Side-chain chemistry at the interface of a minibinder and a KaiB domain

A surface that mixes nonpolar and charged groups poses a double problem: a binder must cover the nonpolar patches while leaving each nearby charge with either a partner or access to water. The site studied here, on a bacterial KaiB domain-containing protein, was of this kind, with exposed valines and a proline-rich loop lying near basic side chains. All structures and outcomes described here were computed, and none was measured.

The target sequence was: MSKKPRDKTATYDRALAKADAQVYVLRLCISGMTPRSRAALVNLKKICETYLKGQYQLEVIDLYQQPGLAAKHQILATPTLLKTVPPPLRRLIGDLSDTTGSLRRLGVSVETKAT

The 75-residue starting binder was: SNKELFLKIEKYQGGEAYSALKNAKSEDMLRKIAKMMAKAVKAEEEEAEKFIEELAKAKREGKLEELLKEWLKNN

Co-folded model of the target and the binder:
Amino acid sequence: MSKKPRDKTATYDRALAKADAQVYVLRLCISGMTPRSRAALVNLKKICETYLKGQYQLEVIDLYQQPGLAAKHQILATPTLLKTVPPPLRRLIGDLSDTTGSLRRLGVSVETKAT
Amino acid sequence: SNKELFLKIEKYQGGEAYSALKNAKSEDMLRKIAKMMAKAVKAEEEEAEKFIEELAKAKREGKLEELLKEWLKNN
């Protein structure tokens, strides 16, 4: 089992690169913690822990503190989710209550459902 | 060069690569993010590894933001 440490290490790193290469950088943009923004965060956390466990970076960005981000990405409504990684950038407006639609728009492979 | 790859990624990412890399919570997450970004612009595997290793080193040394700002200069 451990008699081929170099081969196992190199193979393991390559396998990790394929399985863990999928990482999501997500920024949930809000304008204060309204009921709708809170719902979006709850739904987003569920998506992340169900489908992206160990493979995501999530930030909640209050546009009152970072107004330039709204202009830069043409965020006209909150809550809005930005997926910056994997490229290209995507914007999902609303509370993310449609899980399947959200996954599709994020480009999330459901192959990880085989946990 | 790693600077050239970073600038290619920034152009592709609409300027979002700096904050995503700077805000990575761990070296492991930084490596995953940098790898995905390099793959998105079709960097060669060796080119991507050099890029990732320089970022990881800078993060371990607490100099990641300085490195990224240096790469953004002379744009």
């Amino acid at each position: 089992m451990s008699k081929k440490p170099r081969d196992k290490t190199a193979t393991y790193d390559r396998a990790l690169a394929k399985a863990d290469a999928q990482v999501y950088v997500l920024r949930l943009c809000i304008s204060g913690m309204t009921p709708r923004s809170r719902a979006a965060l709850v739904n987003l956390k569920k998506i992340c822990e169900t489908y992206l466990k160990g493979q995501y970076q999530l930030e909640v960005i209050d546009l009152y503190q970072q107004p330039g981000l709204a202009a830069k990405h043409q965020i006209l409504a909150t809550p809005t989710l930005l997926k910056t990684v994997p490229p290209p950038l995507r914007r999902l407006i609303g509370d993310l209550s449609d899980t399947t639609g959200s996954l599709r728009r994020l480009g999330v492979s459901v192959e990880t459902k085989a946990t | 060069s790693n600077k050239e790859l970073f600038l290619k990624i920034e152009k592709y990412q609409g300027g979002e690569a700096y904050s995503a890399l700077k805000n990575a919570k761990s070296e492991d997450m930084l490596r995953k993010i940098a790898k995905m970004m390099a793959k998105a612009v079709k960097a060669e595997e060796e080119e991507a590894e050099k890029f990732i290793e320089e970022l990881a080193k800078a993060k371990r040394e607490g100099k990641l933001e300085e490195l990224l700002k240096e790469w953004l200069k002379n744009n």

In the starting model, the binder's first helix met the target's Thr84 and Pro87. Its second helix made polar contacts with the target's Arg27, Glu59, Lys72 and His73, and its third lay across Val23, Val25 and Val85. Every edit below was made in the binder, and the residues it is described as touching belong to the target. Each mutant was built on the running best, initially the starting binder, and compared with it.

The first mutant was p.Tyr12Met + p.Lys25Val + p.Lys39Phe. Tyr12, in the first helix, had rested on the target's Pro87; Lys25, in a loop, had only grazed Gln57; and Lys39, in the third helix, had no consistent partner. The modelled interface deteriorated, and the mutant could not be placed with confidence. Losing an aromatic ring against proline may have mattered, although the edits were not separated.

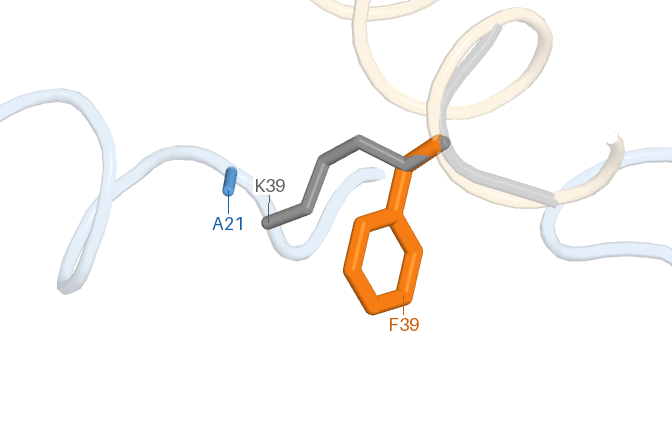
The p.Lys39Phe edit near target Ala21, with the mutant laid onto the earlier pose; in close-ups the old side chain is gray, the new one orange and the target's residues blue. Throughout, dashed lines are the polar contacts of just the one model drawn; the text follows the consensus of the predictions, so the two can differ.

The edit p.Ala24Thr changed a loop residue at the fringe of the target's Gln57. The modelled interface was about as good as before. Threonine made the same marginal contact, while the binder's Met29 lost its packing on Tyr56. The added hydroxyl apparently found nothing useful to do, and the edit was not kept.

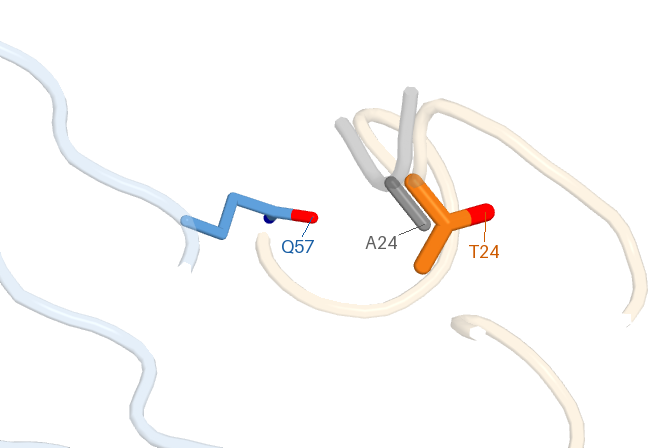
The p.Ala24Thr edit beside target Gln57.

In p.Ser19Trp + p.Met29Lys + p.Lys32Arg, the second helix gave up a serine that had hydrogen-bonded to the target's Arg27. In the third helix, Met29 had packed against Val23 and Tyr56, and Lys32 against Val23. This combination made the modelled interface deteriorate, leaving no reliable pose. Bulk at position 19 or a charge on the nonpolar contact at position 29 could each have been responsible.

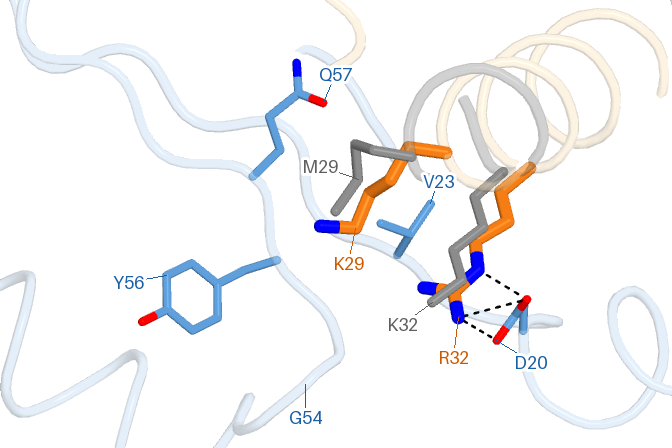
The p.Lys32Arg and p.Met29Lys edits with target Asp20, Val23, Gly54, Tyr56 and Gln57.

The single edit p.Gln13Met replaced a first-helix amide that had hydrogen-bonded to the backbone of the target's Thr84. The modelled interface improved, and this mutant became the running best. Methionine packed against both Thr84 and Pro87. Covering these with a flexible nonpolar chain was probably worth more than a hydrogen bond that water could also supply.

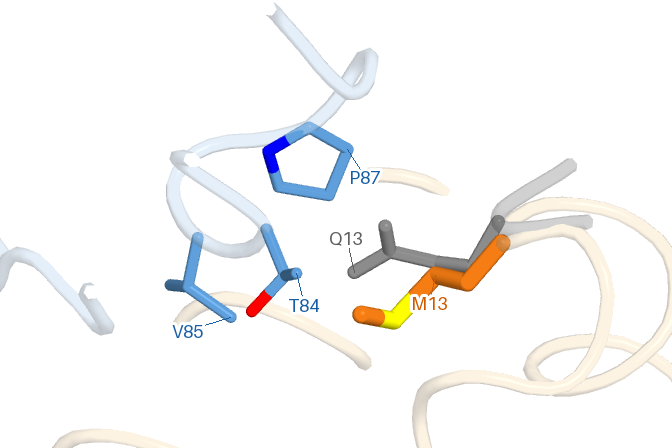
The p.Gln13Met edit with target Thr84, Val85 and Pro87.

Next came p.Ala24Arg + p.Met29Ile + p.Met36Leu. Ala24 had brushed the target's Gln57, Met29 had lain against Val23, Tyr56 and Gln57, and Met36, in the third helix, had covered Gln22, Val23, Val85 and Pro86. A large deterioration of the modelled interface followed, with no trustworthy pose. Branched side chains may have fitted less readily than the methionines, though the new arginine could equally have interfered.

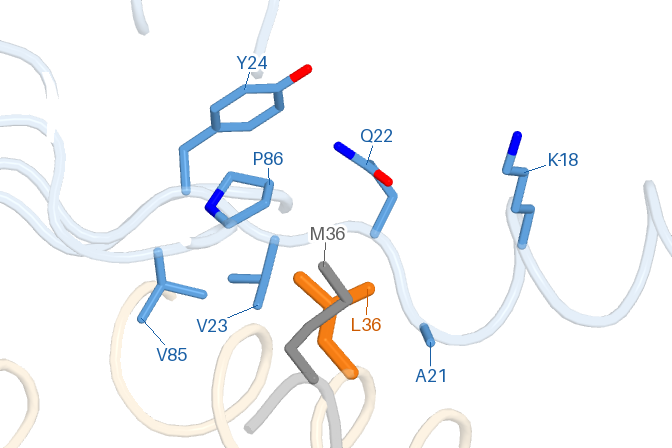
The p.Met36Leu edit, laid onto the earlier pose, with target Lys18, Ala21, Gln22, Val23, Tyr24, Val85 and Pro86.

The mutant p.Ser19Trp + p.Met29Trp + p.Met36Phe put aromatic rings in place of the same methionines and of the serine bonded to the target's Arg27. The modelled interface deteriorated. Trp19 packed on Arg27 and Gln66; Trp29 spread over Val23, Gln55, Tyr56 and Gln57, hydrogen-bonding to the last; and Phe36 met Ala21, Val23 and Val85. The binder's Lys25 also gained a bond to the backbone of Tyr56. These extensive contacts did not explain the outcome.

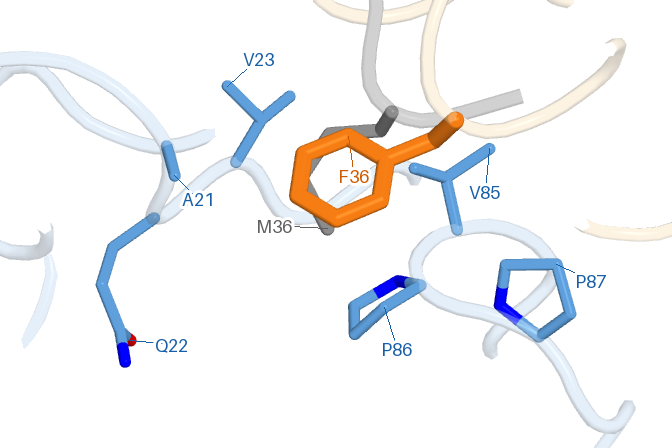
The p.Met36Phe edit with target Ala21, Gln22, Val23, Val85, Pro86 and Pro87.

With p.Met13Leu, the side chain lying on the target's Thr84 and Pro87 became shorter and branched. This left the modelled interface essentially level. Leucine retained only the Pro87 contact, while the binder's Met37 gained packing on Val85. Nonpolar character seemed more important here than exact shape, and methionine was retained.

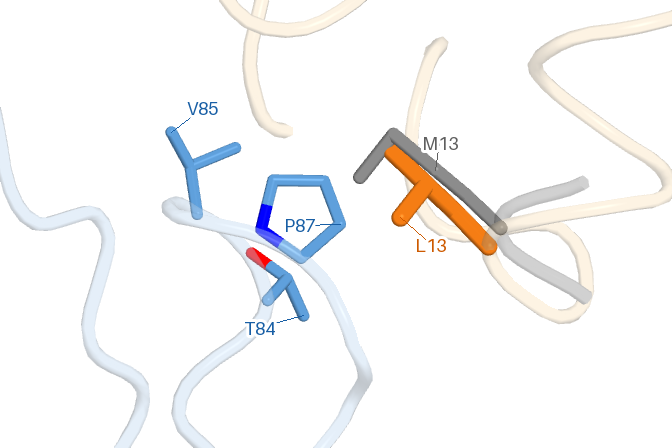
The p.Met13Leu edit with target Thr84, Val85 and Pro87.

In p.Ser19Gly + p.Lys32Glu + p.Lys35Gln, Ser19 had bonded to the target's Arg27, and Lys32 had packed on Val23 and bonded to the backbone of Gly54. Lys35, also in the third helix, had no lasting contact. The modelled interface deteriorated sharply, and no dependable placement emerged. Charge reversal at position 32 was a plausible cause, since glutamate is shorter than lysine and cannot donate a hydrogen bond to a backbone carbonyl.

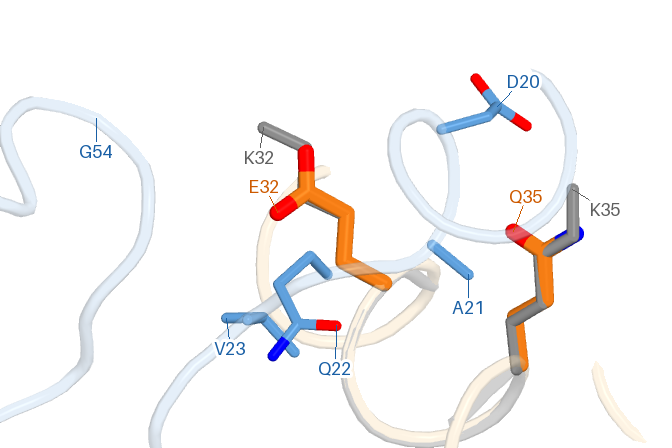
The p.Lys32Glu and p.Lys35Gln edits, laid onto the earlier pose, with target Asp20, Ala21, Gln22, Val23 and Gly54.

The combination p.Gly14Lys + p.Ser19Gly + p.Lys32Arg altered the same Ser19 and Lys32, together with a loop glycine at the edge of the target's Lys72 and His73. Here the modelled interface improved, and all three edits entered the running best. Lys14 remained peripheral, Gly19 only grazed Gln57, and Arg32 packed on Val23 without the Gly54 bond. The contacts offered no clear reason for the gain, but the serine's hydrogen bond was evidently dispensable.

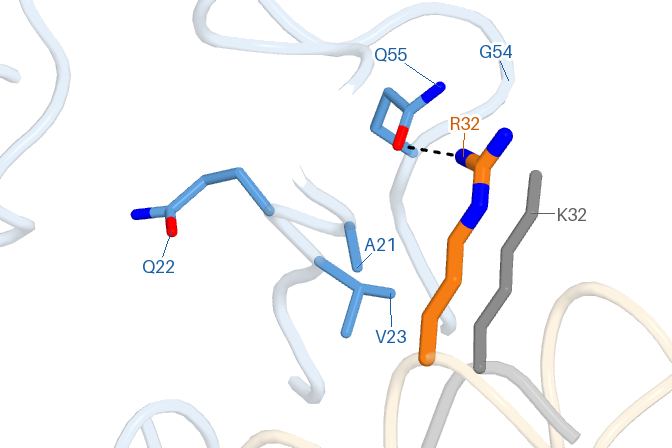
The p.Lys32Arg edit with target Ala21, Gln22, Val23, Gly54 and Gln55.

The edit p.Tyr12Arg, made alone, exchanged the ring resting on the target's Pro87 for a flexible, charged chain. The result was a deterioration of the modelled interface. Arginine scarcely reached Pro87 and Pro88, and the binder's Met13 shifted from Pro87 to Val85. Aromatic faces pack well against proline rings, so the tyrosine had probably held this part of the interface in place.

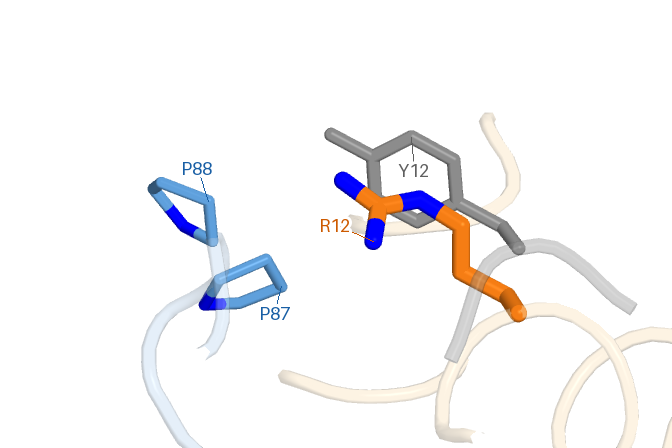
The p.Tyr12Arg edit with target Pro87 and Pro88.

The mutant p.Gly15Ser + p.Glu16Gln + p.Arg32Asn changed a loop glycine that had skimmed the target's Lys72 and the arginine that had lain on Val23. It also neutralized Glu16, in the second helix, which had formed salt bridges with Arg27 and Lys72, hydrogen-bonded to His73, and packed on His73 and Thr84. The modelled interface deteriorated greatly, and the pose became uncertain. Lost charge pairing was a likely contributor, as was the shortened side chain at position 32.

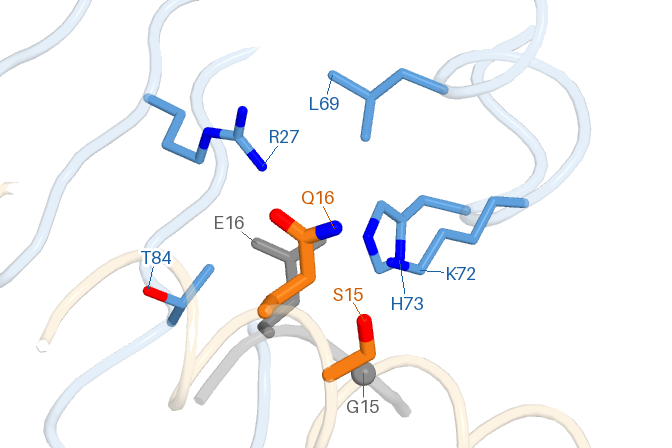
The p.Glu16Gln and p.Gly15Ser edits, laid onto the earlier pose, with target Arg27, Leu69, Lys72, His73 and Thr84.

In p.Glu16Thr + p.Ala24Ser + p.Lys35Arg, that glutamate was replaced along with Ala24, whose backbone now bonded to the target's Gln57, and Lys35, which still had no regular partner. The modelled interface deteriorated. Thr16 kept the packing on His73 and Thr84 but none of the polar bonds, Ser24 only brushed Gln57, and Arg35 remained unengaged. Packing at position 16 seemed a poor substitute for charge, although the lost backbone bond may also have counted.

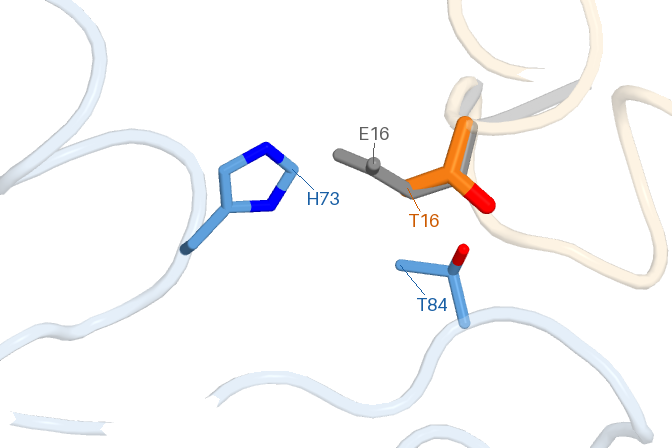
The p.Glu16Thr edit with target His73 and Thr84, the old binder laid onto the new pose.

The edit p.Met36Gln put an amide where methionine had covered the target's Gln22, Val23, Val85 and Pro86. Little changed in the quality of the modelled interface, and the running best stood. Glutamine kept all those contacts except Pro86, suggesting that an unbranched chain of similar length could serve even with a polar tip.

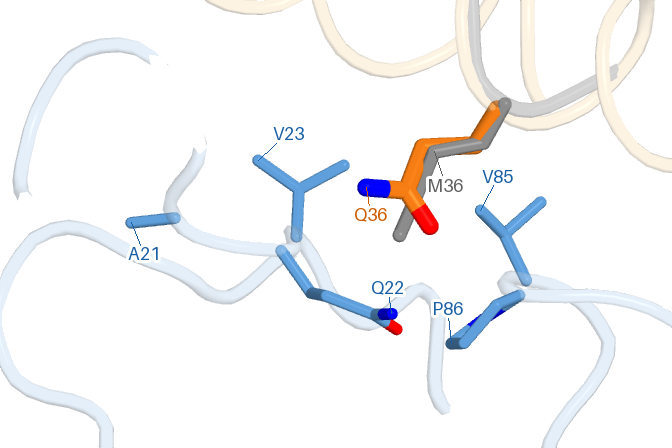
The p.Met36Gln edit with target Ala21, Gln22, Val23, Val85 and Pro86.

With p.Arg32Tyr, an aromatic ring replaced the chain lying on the target's Val23. This edit alone made the modelled interface deteriorate severely, and no convincing pose was found. The position probably needed a flexible chain able to lie along the valine, a positive charge, or both.

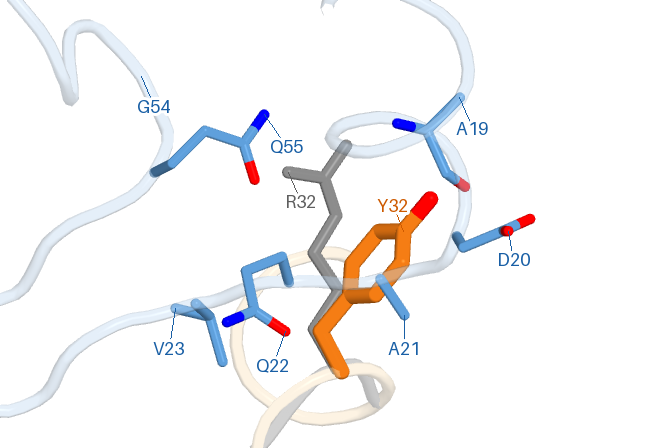
The p.Arg32Tyr edit, laid onto the earlier pose, with target Ala19, Asp20, Ala21, Gln22, Val23, Gly54 and Gln55.

The edit p.Arg32Lys returned the same Val23 contact to its original residue. The modelled interface held steady, so arginine stayed in the running best. Lysine packed on the target's Ala21 and Val23 and hydrogen-bonded to the backbone of Asp20. The two long, basic side chains appeared interchangeable.

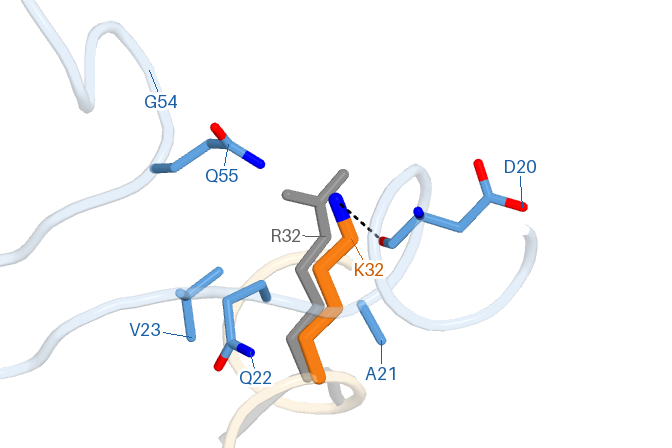
The p.Arg32Lys edit with target Asp20, Ala21, Gln22, Val23, Gly54 and Gln55.

In p.Tyr12Ser + p.Met13Ala + p.Ala20Arg, Tyr12 had rested on the target's Pro87, and Met13 on Thr84 and Pro87. Ala20, in the second helix, had packed on Val25 and bonded through its backbone to Gln57. There was a marked deterioration of the modelled interface, which no longer had a well-defined pose. The smaller residues presumably uncovered the proline, while arginine may have crowded Val25 and brought a like charge near the target's Arg27.

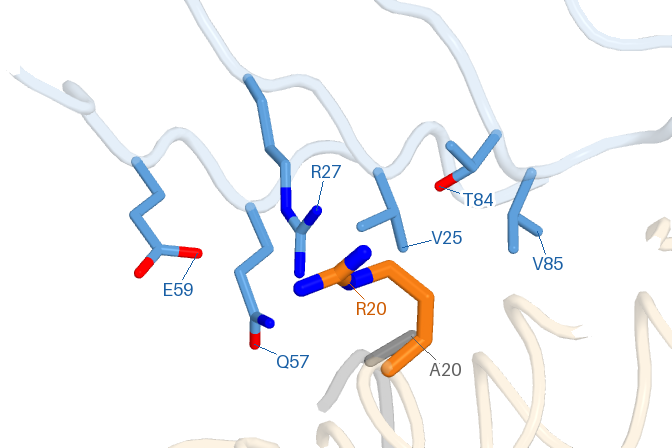
The p.Ala20Arg edit with target Val25, Arg27, Gln57, Glu59, Thr84 and Val85.

The mutant p.Gly19Pro + p.Arg32Lys + p.Met36Gln replaced a glycine marginally touching the target's Gln57, the arginine on Val23, and the methionine spanning Gln22, Val23, Val85 and Pro86. The modelled interface improved, and these edits were carried into the running best. Pro19 packed on Arg27, Lys32 stayed on Val23, and Gln36 bonded to the backbone of Val23 while packing on Val85. Since the latter two edits had each been neutral alone, proline may have helped by adding contact and rigidity, but a joint effect could not be excluded.

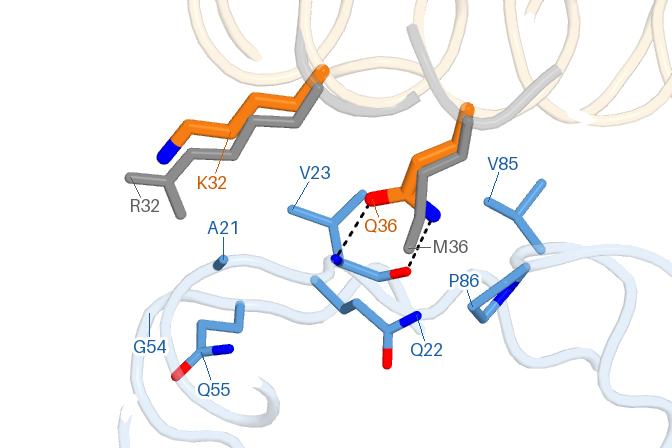
The p.Met36Gln and p.Arg32Lys edits with target Ala21, Gln22, Val23, Gly54, Gln55, Val85 and Pro86.

The combination p.Tyr12Glu + p.Glu16Met + p.Ala40Leu altered Tyr12 and the third-helix Ala40, both of which had lain against the target's Pro87. Glu16 had paired with Arg27, bonded to His73, and packed on both and on Thr84. The modelled interface deteriorated substantially. Glu12 found no stable partner, Met16 merely packed on His73 and Thr84, and Leu40 remained on Pro87. The binder's Met13 also lost Pro87, and its Gln36 lost the backbone bond. Weakening the proline contact and the salt bridge together probably explained the decline.

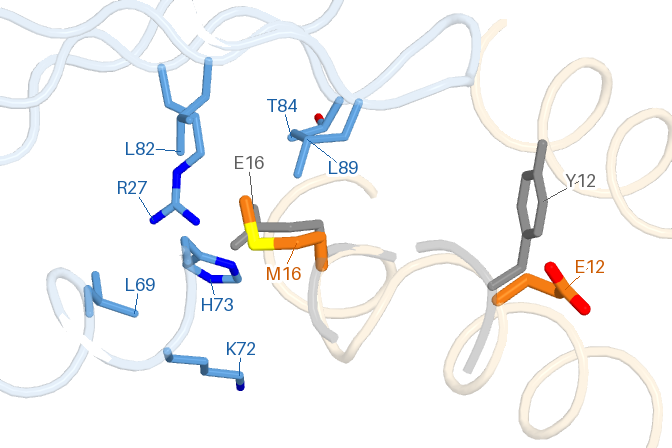
The p.Glu16Met and p.Tyr12Glu edits with target Arg27, Leu69, Lys72, His73, Leu82, Thr84 and Leu89.

The edits p.Glu16Thr + p.Pro19Gln + p.Ala20His all fell in the second helix, where Glu16 had engaged the target's Arg27, His73 and Thr84, Pro19 had lain on Arg27, and Ala20 had met Val25 and Gln57. The modelled interface deteriorated steeply, and the binder could not be reliably positioned. The target's arginine had probably lost its charge partner, and histidine may have been too large for the alanine's space.

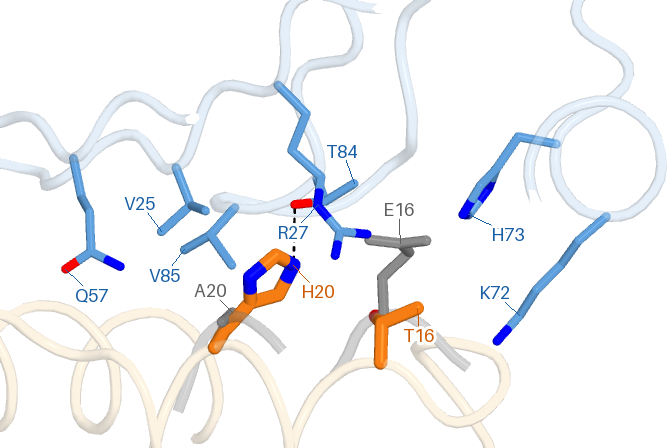
The p.Glu16Thr and p.Ala20His edits with target Val25, Arg27, Gln57, Lys72, His73, Thr84 and Val85.

The best design overall was thus p.Gln13Met + p.Gly14Lys + p.Ser19Pro + p.Met36Gln relative to the starting binder, with position 32 back at lysine. Its modelled interface was greatly improved over the start and was predicted with confidence.

Its sequence was: SNKELFLKIEKYMKGEAYPALKNAKSEDMLRKIAKQMAKAVKAEEEEAEKFIEELAKAKREGKLEELLKEWLKNN

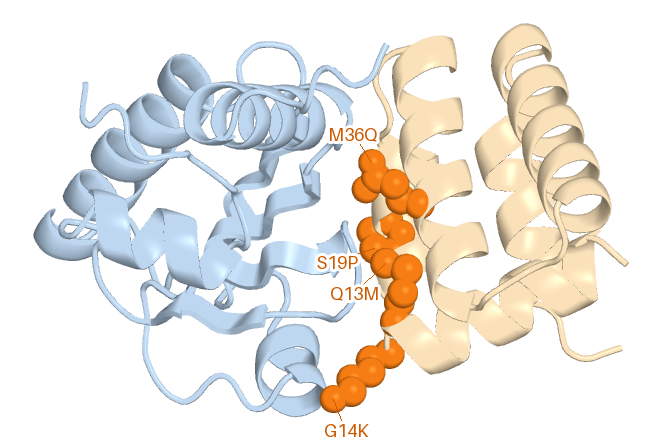
The final complex, with the target pale blue, the binder pale orange and the side chains that differ from the start as orange spheres.

Taken together, the predictions favored covering the target's Pro87 and Thr84 with an aromatic ring at binder position 12 and a nonpolar chain, methionine or leucine, at 13. Against the target's Arg27 and His73 they favored glutamate at 16, with the compact Pro19 and Ala20 nearby, the latter on Val25. Along the target's Val23 and Val85, they favored long, unbranched chains: methionine at 29, lysine or arginine at 32, and glutamine or methionine at 36. The binder's Asn23, Ile33 and Ala40 completed the interface against Glu59, Val25 and Pro87, respectively, but were not tested individually.

The clearest things to avoid, each shown by a single edit, were arginine in place of the ring at 12 and tyrosine at 32. Mutants that removed the charge at 16, put large side chains at 19 or 20, or replaced the methionine at 29 also fared worse in the predictions, though always alongside other edits. The models therefore favored side chains matched in shape and charge to each patch of the target over added bulk.